The target, a LytR/AlgR family response regulator transcription factor from Shouchella (possibly one domain of it): MKIHVSKNRLFVIKRNQMVVISLNELLYIERIGSRSLIQTCTRMVEVNLSLKQISETLPNNFVRSHKSFIINKERIIEINTLNTNTVECVFEGDKSALLTKNNVDILFS

The starting antibody Fv: VH: EVQLVESGGGLVQPGGSLRLSCAASGFTISSYSMHWVRQAPGKGLEWVASINPKKGSTYYADSVKGRFTISADTSKNTAYLQMNSLRAEDTAVYYCARLFTEDNYYSYTSYWGQGTLVTVSS VL: DIQMTQSPSSLSASVGDRVTITCRASQSIMRYLAWYQQKPGKAPKLLIYSTGLLASGVPSRFSGSRSGTDFTLTISSLQPEDFATYYCQQTLSYPLTFGEGTKVEIK

Co-folded model of the target and the binder:
């Protein structure tokens, strides 16, 4: 499985299909075990690449917010305290991702 | 194949001690958080303790804090629950369980042992 | 601590029935709720994680959904092997609290 970014689109290339994801619609990517779940406004696309591999292809508005998340900082609606070390980044459609408190400054760069 | 085998349960007097063991096979225990979950007869599930061997973090239910200690021995691929100052309300089947995936922030548990019975009775 | 209020405590149903079990969290747990199935004398088995993601090998008649802090497990057409006790668990933060369980019995 390969990924490629061109003209504001993420291309996920599988054996018998190519999935095209608009980067504007990409909210976050969540790591669960050996799999990464790309969450958009309308769909969730699974890839077997690490967050590091994915992050290397994405523009700089996509940031590693947590060991388990890459987020699109341009789509964050609100940020809420969740626990002592972690905040919740809220996106549209009641979707959310995690951000380590020590990394909050990454949102302003 | 992932397997978890508990041992060390039995009958013990109030105030006594037991050590439960959870022998793991099919994975390396140092890579996964491990849990103890108990179930009193006819009752529901209660989380007891967790250990993250990679970070060295341990967590306990309030009902067992100060009395129980969770640990792991990576050389034996085994997790332990040392239970001291046992009370009648600690009577339960104790399950050893492993997180669904390694290095996961979330505590989804998909691998469970078959449990070992601890009875605390005078 | 986050309390998980599960209902009903028991229900009777026939093979083929649609069964719905609910679980309410006392505060936000985002989507981090799991459902387990337990048969008498057996260890629990993970059915659903992250509200609605099926664990490996779980039949598609099982589904999960969320509205705010209210979570629902649905069995679309109950089968003989589904008579069991079901537990929800919040999986966001320690202590990892379970619901009280729902026993599904044959009518």
């Amino acid at each position: 499985m390969k990924i490629h970014v061109s003209k504001n689109r993420l291309f996920v290339i599988k054996r018998n299909q190519m999935v095209v994801i608009s980067l504007n619609e990409l909210l976050y990517i969540e790591r669960i075990g050996s799999r990464s779940l790309i969450q958009t406004c309308t769909r969730m696309v699974e890839v077997n690449l690490s967050l590091k591999q994915i992050s290397e292809t994405l523009p700089n508005n996509f940031v590693r917010s947590h060991k388990s998340f890459i987020i699109n900082k341009e789509r964050i609606i609100e940020i809420n305290t969740l626990n002592t070390n972690t905040v919740e980044c809220v996106f549209e459609g009641d979707k959310s991702a995690l951000l380590t408190k020590n990394n909050v400054d990454i949102l302003f760069s | 194949e992932v397997q978890l085998v508990e041992s060390g349960g039995g009958l013990v007097q109030p105030g006594g001690s037991l050590r439960l063991s959870c022998a793991a096979s099919g994975f390396t225990i140092s890579s996964y958080s491990m849990h103890w979950v108990r179930q009193a007869p006819g009752k529901g599930l209660e989380w007891v303790a967790s250990i993250n061997p990679k970070k060295g973090s341990t967590y306990y239910a309030d009902s067992v804090k100060g009395r129980f200690t969770i640990s792991a021995d990576t050389s034996k691929n085994t997790a332990y629950l040392q239970m001291n100052s046992l009370r009648a309300e600690d009577t339960a089947v104790y399950y050893c369980a492993r997180l669904f995936t390694e290095d996961n922030y979330y505590s989804y548990t998909s691998y469970w042992g078959q449990g070992t019975l601890v009875t605390v009775s005078s | 601590d986050i309390q998980m209020t599960q209902s009903p405590s028991s229900l009777s149903a026939s093979v083929g029935d649609r069964v719905t079990i609910t679980c309410r969290a006392s505060q936000s747990i985002m989507r981090y709720l799991a459902w387990y199935q337990q048969k008498p004398g057996k260890a629990p088995k993970l059915l659903i994680y992250s509200t609605g993601l099926l664990a490996s090998g779980v039949p598609s008649r099982f589904s999960g959904s969320r509205s705010g802090t209210d979570f629902t497990l649905t069995i679309s057409s109950l089968q003989p092997e589904d008579f069991a006790t079901y537990y929800c668990q919040q999986t966001l933060s320690y202590p990892l609290t379970f619901g009280e369980g729902t026993k599904v019995e044959i009518k």

No affinity or structure was measured here; every pose, contact and outcome was a prediction. HC and LC mark the antibody's heavy and light chains, each numbered sequentially.

The site spanned several strands and loops. Target Glu30 formed a salt bridge with LC Arg31 and hydrogen bonds with LC Tyr32 and HC Tyr106. LC Met30 lay against target Leu82, Glu88, Ser96 and Leu98, and LC Leu92 also met that Leu82. From CDR-H3, HC Phe100 and Thr101 covered target Ile32 and Gly33, while HC Asp103 paired with target Lys67.

## Step 1: CDR-H3

HC E102L/T109E gave a predicted loss, so the starting design stayed. Neither position had held a steady contact, and the new leucine only grazed target Lys67 and Leu98. Its neighbours suffered: HC Asp103 lost its salt bridge, HC Thr101 left target Gly33, and HC Tyr105 left target Leu98, suggesting that the loop had shifted.

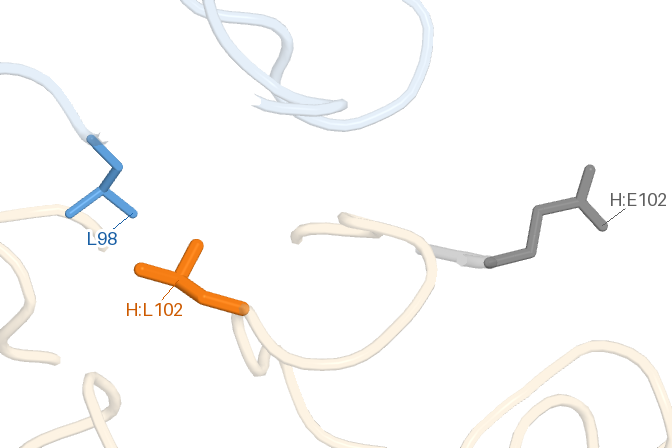
HC E102L near target Leu98, with the old binder overlaid on the new pose (old side chain gray, new orange, target blue). The close-ups each come from a single predicted structure, whose polar contacts are dashed; a bond that most other predictions lack is treated as absent in the text.

## Step 2: Mid CDR-H3

HC N104D/Y106L brought a predicted gain and became the best design so far. HC Tyr106 had bonded to target Glu30; leucine instead rested on target Ile32, a natural hydrophobic partner. HC position 104 went from brushing that isoleucine to brushing target Lys67, whose charge may have suited aspartate. LC Tyr49 gained a hydrogen bond to target Arg35, although LC Met30 left target Leu82.

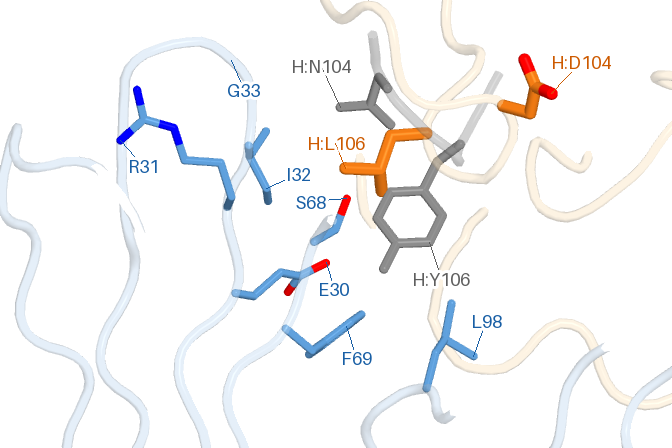
HC N104D/Y106L among target residues including Glu30, Ile32 and Gly33.

## Step 3: CDR-L1

LC S28I/R31G caused a large predicted loss and was dropped. No reliable pose emerged. LC Ser28 had only skimmed the surface, but LC Arg31 had paired with target Glu30, leaned on target Tyr28 and bonded to the backbone of target Ser96. Removing that side chain was the likelier cause.

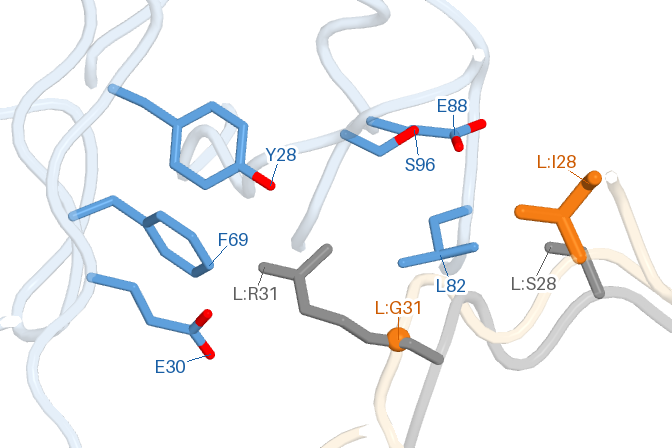
LC S28I/R31G with target Tyr28, Glu30, Glu88 and Ser96.

## Step 4: Position 31 in both chains

With HC S31D/LC R31H came a predicted gain, and both changes were kept. Histidine gave up arginine's salt bridge and other contacts, but lay against target Glu30 and hydrogen-bonded to it. Framework residues LC Arg66 and Gly68 newly reached target Asp94, perhaps because the shorter side chain let the light chain settle differently. HC position 31 had no steady contact before or after.

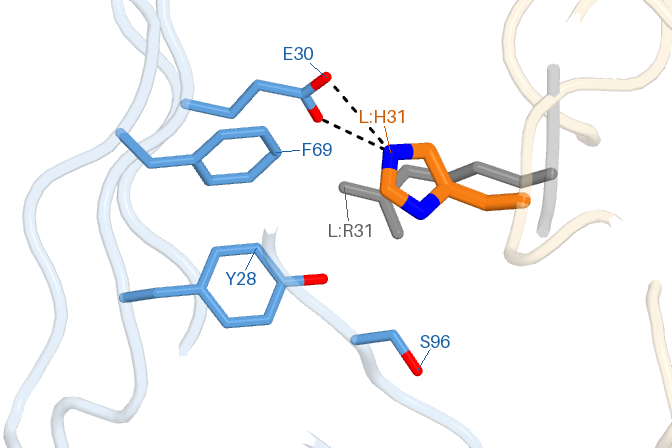
LC R31H beside target Tyr28, Glu30, Phe69 and Ser96.

## Step 5: The edge of CDR-L2

LC Y49F/S50L was discarded after a large predicted loss. The antibody could not be placed with confidence. Phenylalanine lacked the hydroxyl with which LC Tyr49 could bond to target Arg35, and leucine added bulk where LC Ser50 had just reached target Ile32. Either could have been responsible.

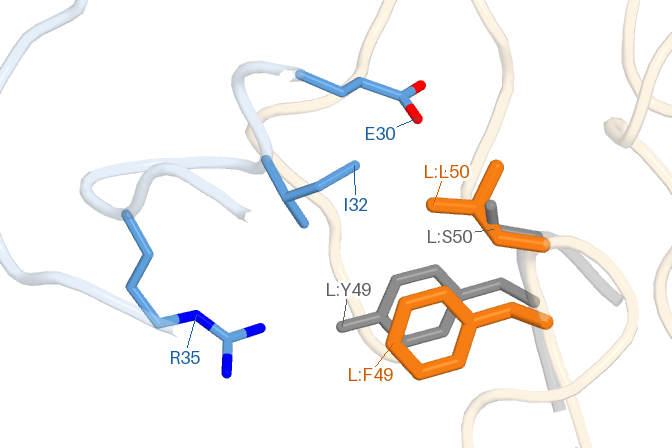
LC Y49F/S50L with target Glu30, Ile32 and Arg35.

## Step 6: LC positions 28 and 31

For LC S28Y/H31K the predicted loss was large, and the step 4 design stood. The pose became uncertain. Lysine offered a charge complementary to target Glu30, but may have lacked the fit of histidine's ring. Alternatively, tyrosine may have crowded target Glu88, which LC Ser28 had only grazed.

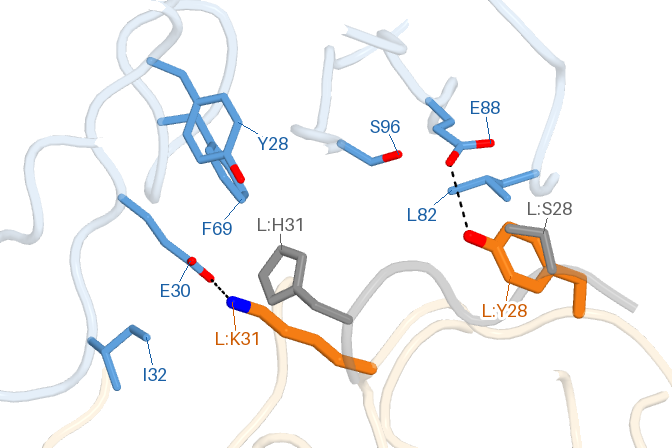
LC S28Y/H31K near target Tyr28, Glu30, Leu82 and Glu88.

## Step 7: Two tryptophans

HC Y105W/LC L92W produced a large predicted loss and was not kept. HC Tyr105 had lain against target His66 and Lys67 and bonded to target Ser68, while LC Leu92, in CDR-L3, had covered target Leu82. Tryptophan may have been too bulky at either place, though there was no dependable pose to inspect.

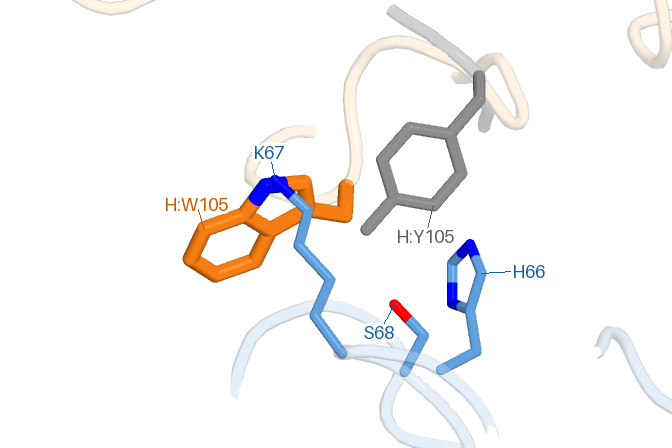
HC Y105W overlaid on the earlier design's pose, with target His66, Lys67 and Ser68.

## Step 8: LC positions 30 and 32

A large predicted loss followed LC M30T/Y32Q, which was set aside without a convincing pose. LC Met30 had stretched across target Glu88, Ser96, Ala97 and Leu98, a span that short, branched threonine probably could not match. Glutamine, though polar, may not have reproduced the bond from LC Tyr32 to target Glu30.

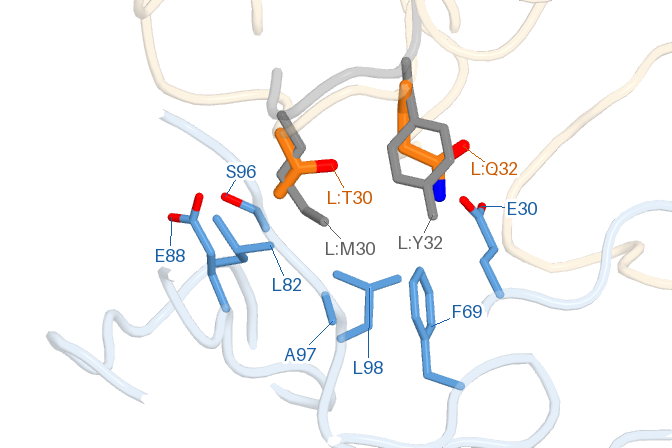
LC M30T/Y32Q with target Glu30, Glu88, Ser96, Ala97 and Leu98.

## Step 9: CDR-H3 and CDR-L2

HC Y105D/LC S50N led to a predicted loss and was not adopted. HC Asp105 exchanged tyrosine's hold on target His66, Lys67 and Ser68 for a salt bridge with target Arg31. LC Asn50, like the serine, made only glancing contact. The charge pair apparently did not repay the lost ring, even with added packing elsewhere in CDR-H3.

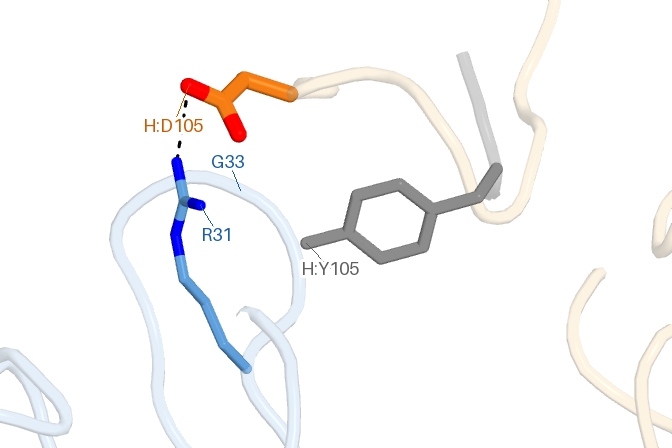
HC Y105D near target Arg31 and Gly33, with the old binder overlaid on the new pose.

## Step 10: Two hydrophobic side chains

HC T101I/LC H31M showed a large predicted loss, leaving the best design so far unchanged. No trustworthy pose was found. HC Thr101 had scarcely met target Gly33, so suspicion fell mainly on methionine, which could not replace histidine's hydrogen bond to target Glu30.

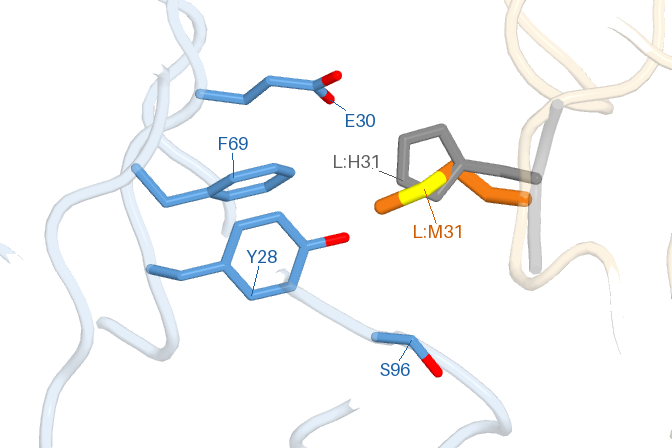
LC H31M beside target Tyr28, Glu30, Phe69 and Ser96.

## Step 11: Two small polar side chains

LC H31N/L92S was rejected with a large predicted loss. Its placement was unresolved. Asparagine may have been too short to engage target Glu30 as histidine had, and serine offered little hydrophobic surface where leucine had met target Leu82.

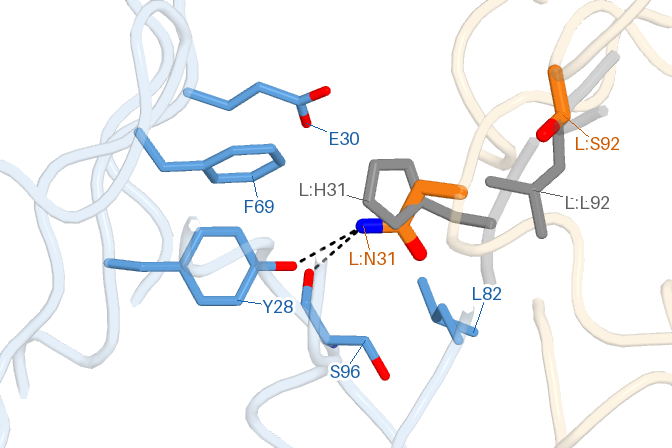
LC H31N/L92S with target Glu30, Phe69 and Leu82.

## Step 12: CDR-L1 and CDR-L3

LC S28K/L92Y also meant a large predicted loss, and the step 4 design remained. Lysine might have suited nearby target Glu88, yet no clear pose formed. Tyrosine may have fitted target Leu82 less well than leucine, consistent with the tryptophan and serine variants, although each carried a second change.

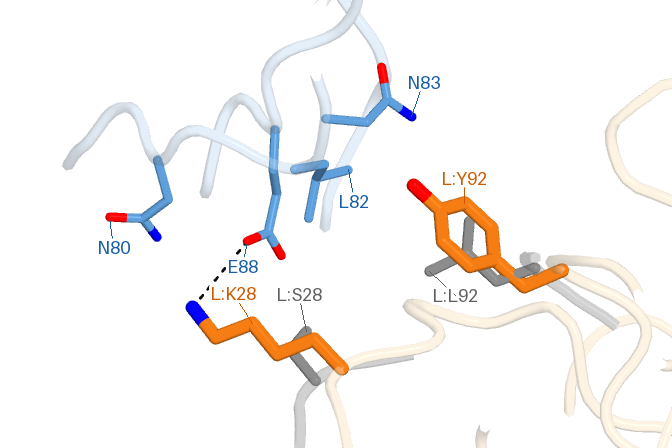
LC S28K/L92Y near target Asn80, Leu82, Asn83 and Glu88.

## Step 13: HC position 108

HC Y108D alone yielded a predicted gain and was carried forward. Tyrosine had made no steady contact, whereas aspartate sat against target Gly33. HC Glu102 now bonded to target His66 and met target Leu98, and HC Tyr105 reached target Arg31. The smaller residue seemingly let CDR-H3 resettle, outweighing the loss of the salt bridge between HC Asp103 and target Lys67.

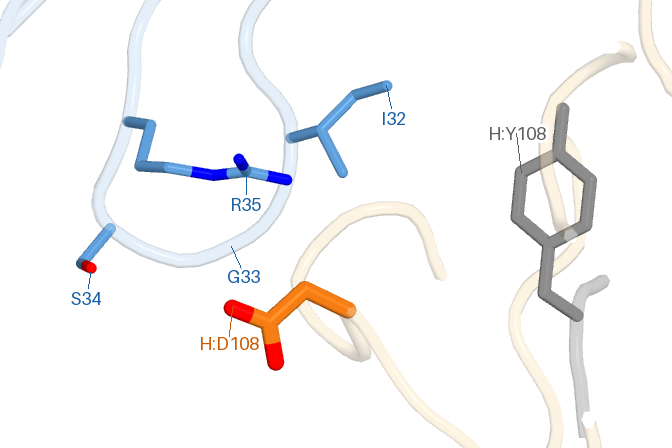
HC Y108D with target Ile32, Gly33, Ser34 and Arg35, the old binder overlaid on the new pose.

## Step 14: CDR-H1 and CDR-H3

HC T28S/F100P became the best design so far through a predicted gain. Neither new residue touched the target steadily, although HC Phe100 had covered target Ile32. HC Leu106 took up that contact, HC Glu102 moved its hydrogen bond from target His66 to Ser68, and LC Leu53 met target Met44. Proline may have acted indirectly by shaping the loop.

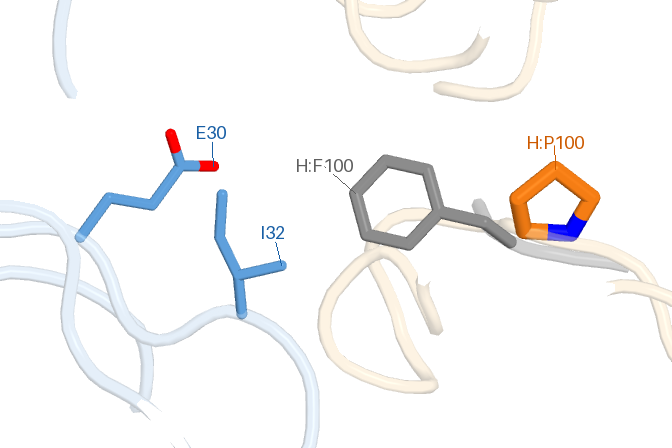
HC F100P near target Glu30 and Ile32.

## Step 15: HC positions 102 and 109

HC E102L/T109E, the pair from step 1, now gave a predicted gain and was retained. Leucine only skimmed target Ser68 and Leu98, which glutamate had engaged, and HC position 109 still had no steady partner. However, HC Asp104 gained a salt bridge with target Lys67. HC Tyr105 bonded to target Arg31 while releasing target Lys67, Ser68 and a backbone bond with target Gly33. The intervening changes had probably altered what the loop could accommodate.

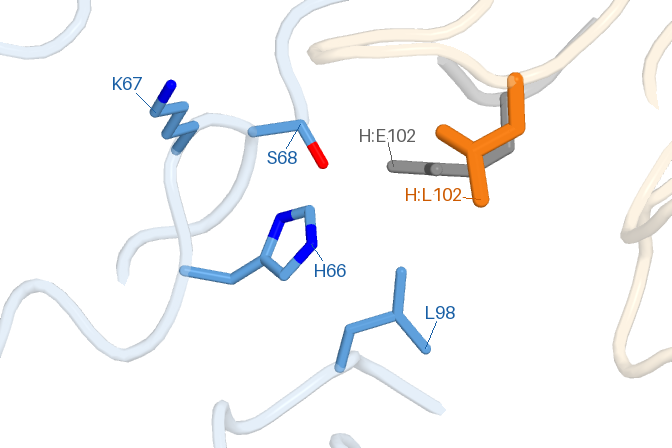
HC E102L with target His66, Lys67, Ser68 and Leu98.

## Step 16: Two aspartates

HC D104E/D108Q resulted in a predicted loss, so both aspartates stayed. HC Glu104 still touched target Lys67 but without the salt bridge, and HC Gln108 made a hydrogen bond to target Arg35 where aspartate had formed a charge pair. Both length and charge may have mattered.

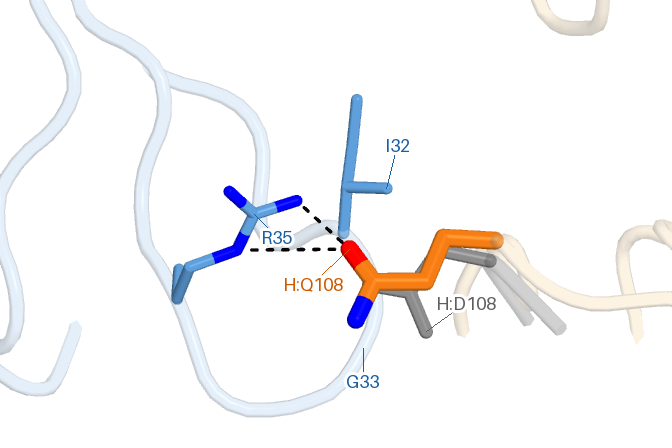
HC D108Q beside target Ile32, Gly33 and Arg35.

## The resulting design

The overall best came from step 15: VH: EVQLVESGGGLVQPGGSLRLSCAASGFSISDYSMHWVRQAPGKGLEWVASINPKKGSTYYADSVKGRFTISADTSKNTAYLQMNSLRAEDTAVYYCARLPTLDDYLSDESYWGQGTLVTVSS VL: DIQMTQSPSSLSASVGDRVTITCRASQSIMHYLAWYQQKPGKAPKLLIYSTGLLASGVPSRFSGSRSGTDFTLTISSLQPEDFATYYCQQTLSYPLTFGEGTKVEIK

It carried HC T28S/S31D/F100P/E102L/N104D/Y106L/Y108D/T109E and LC R31H, with a confidently modelled interface and a large predicted gain over the start.

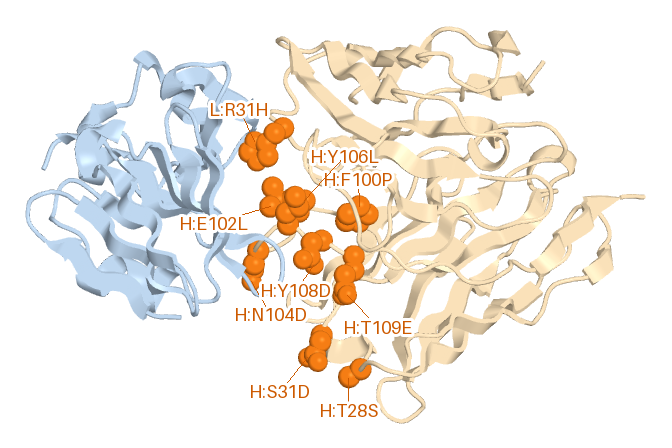
The whole final complex, with the target pale blue, the binder pale orange and changed side chains as orange spheres.

On the light chain, the predictions favored ring-shaped hydrogen-bond donors, LC His31 and Tyr32, at target Glu30, and the hydroxyl of LC Tyr49 at target Arg35. They also favored aliphatic side chains, LC Met30 and Leu92, over the patch around target Leu82 and Leu98.

In CDR-H3, they favored short acids at HC positions 104 and 108 facing target Lys67 and Arg35, HC Tyr105 against target Arg31, and hydrophobic HC Leu106 on target Ile32.

The changes to avoid were those that stripped these donors, shrank or enlarged the hydrophobic anchors, or disturbed the two aspartates. Most came in pairs, so individual blame remained an inference, and a pair disfavored in one version of CDR-H3 could be favored in another.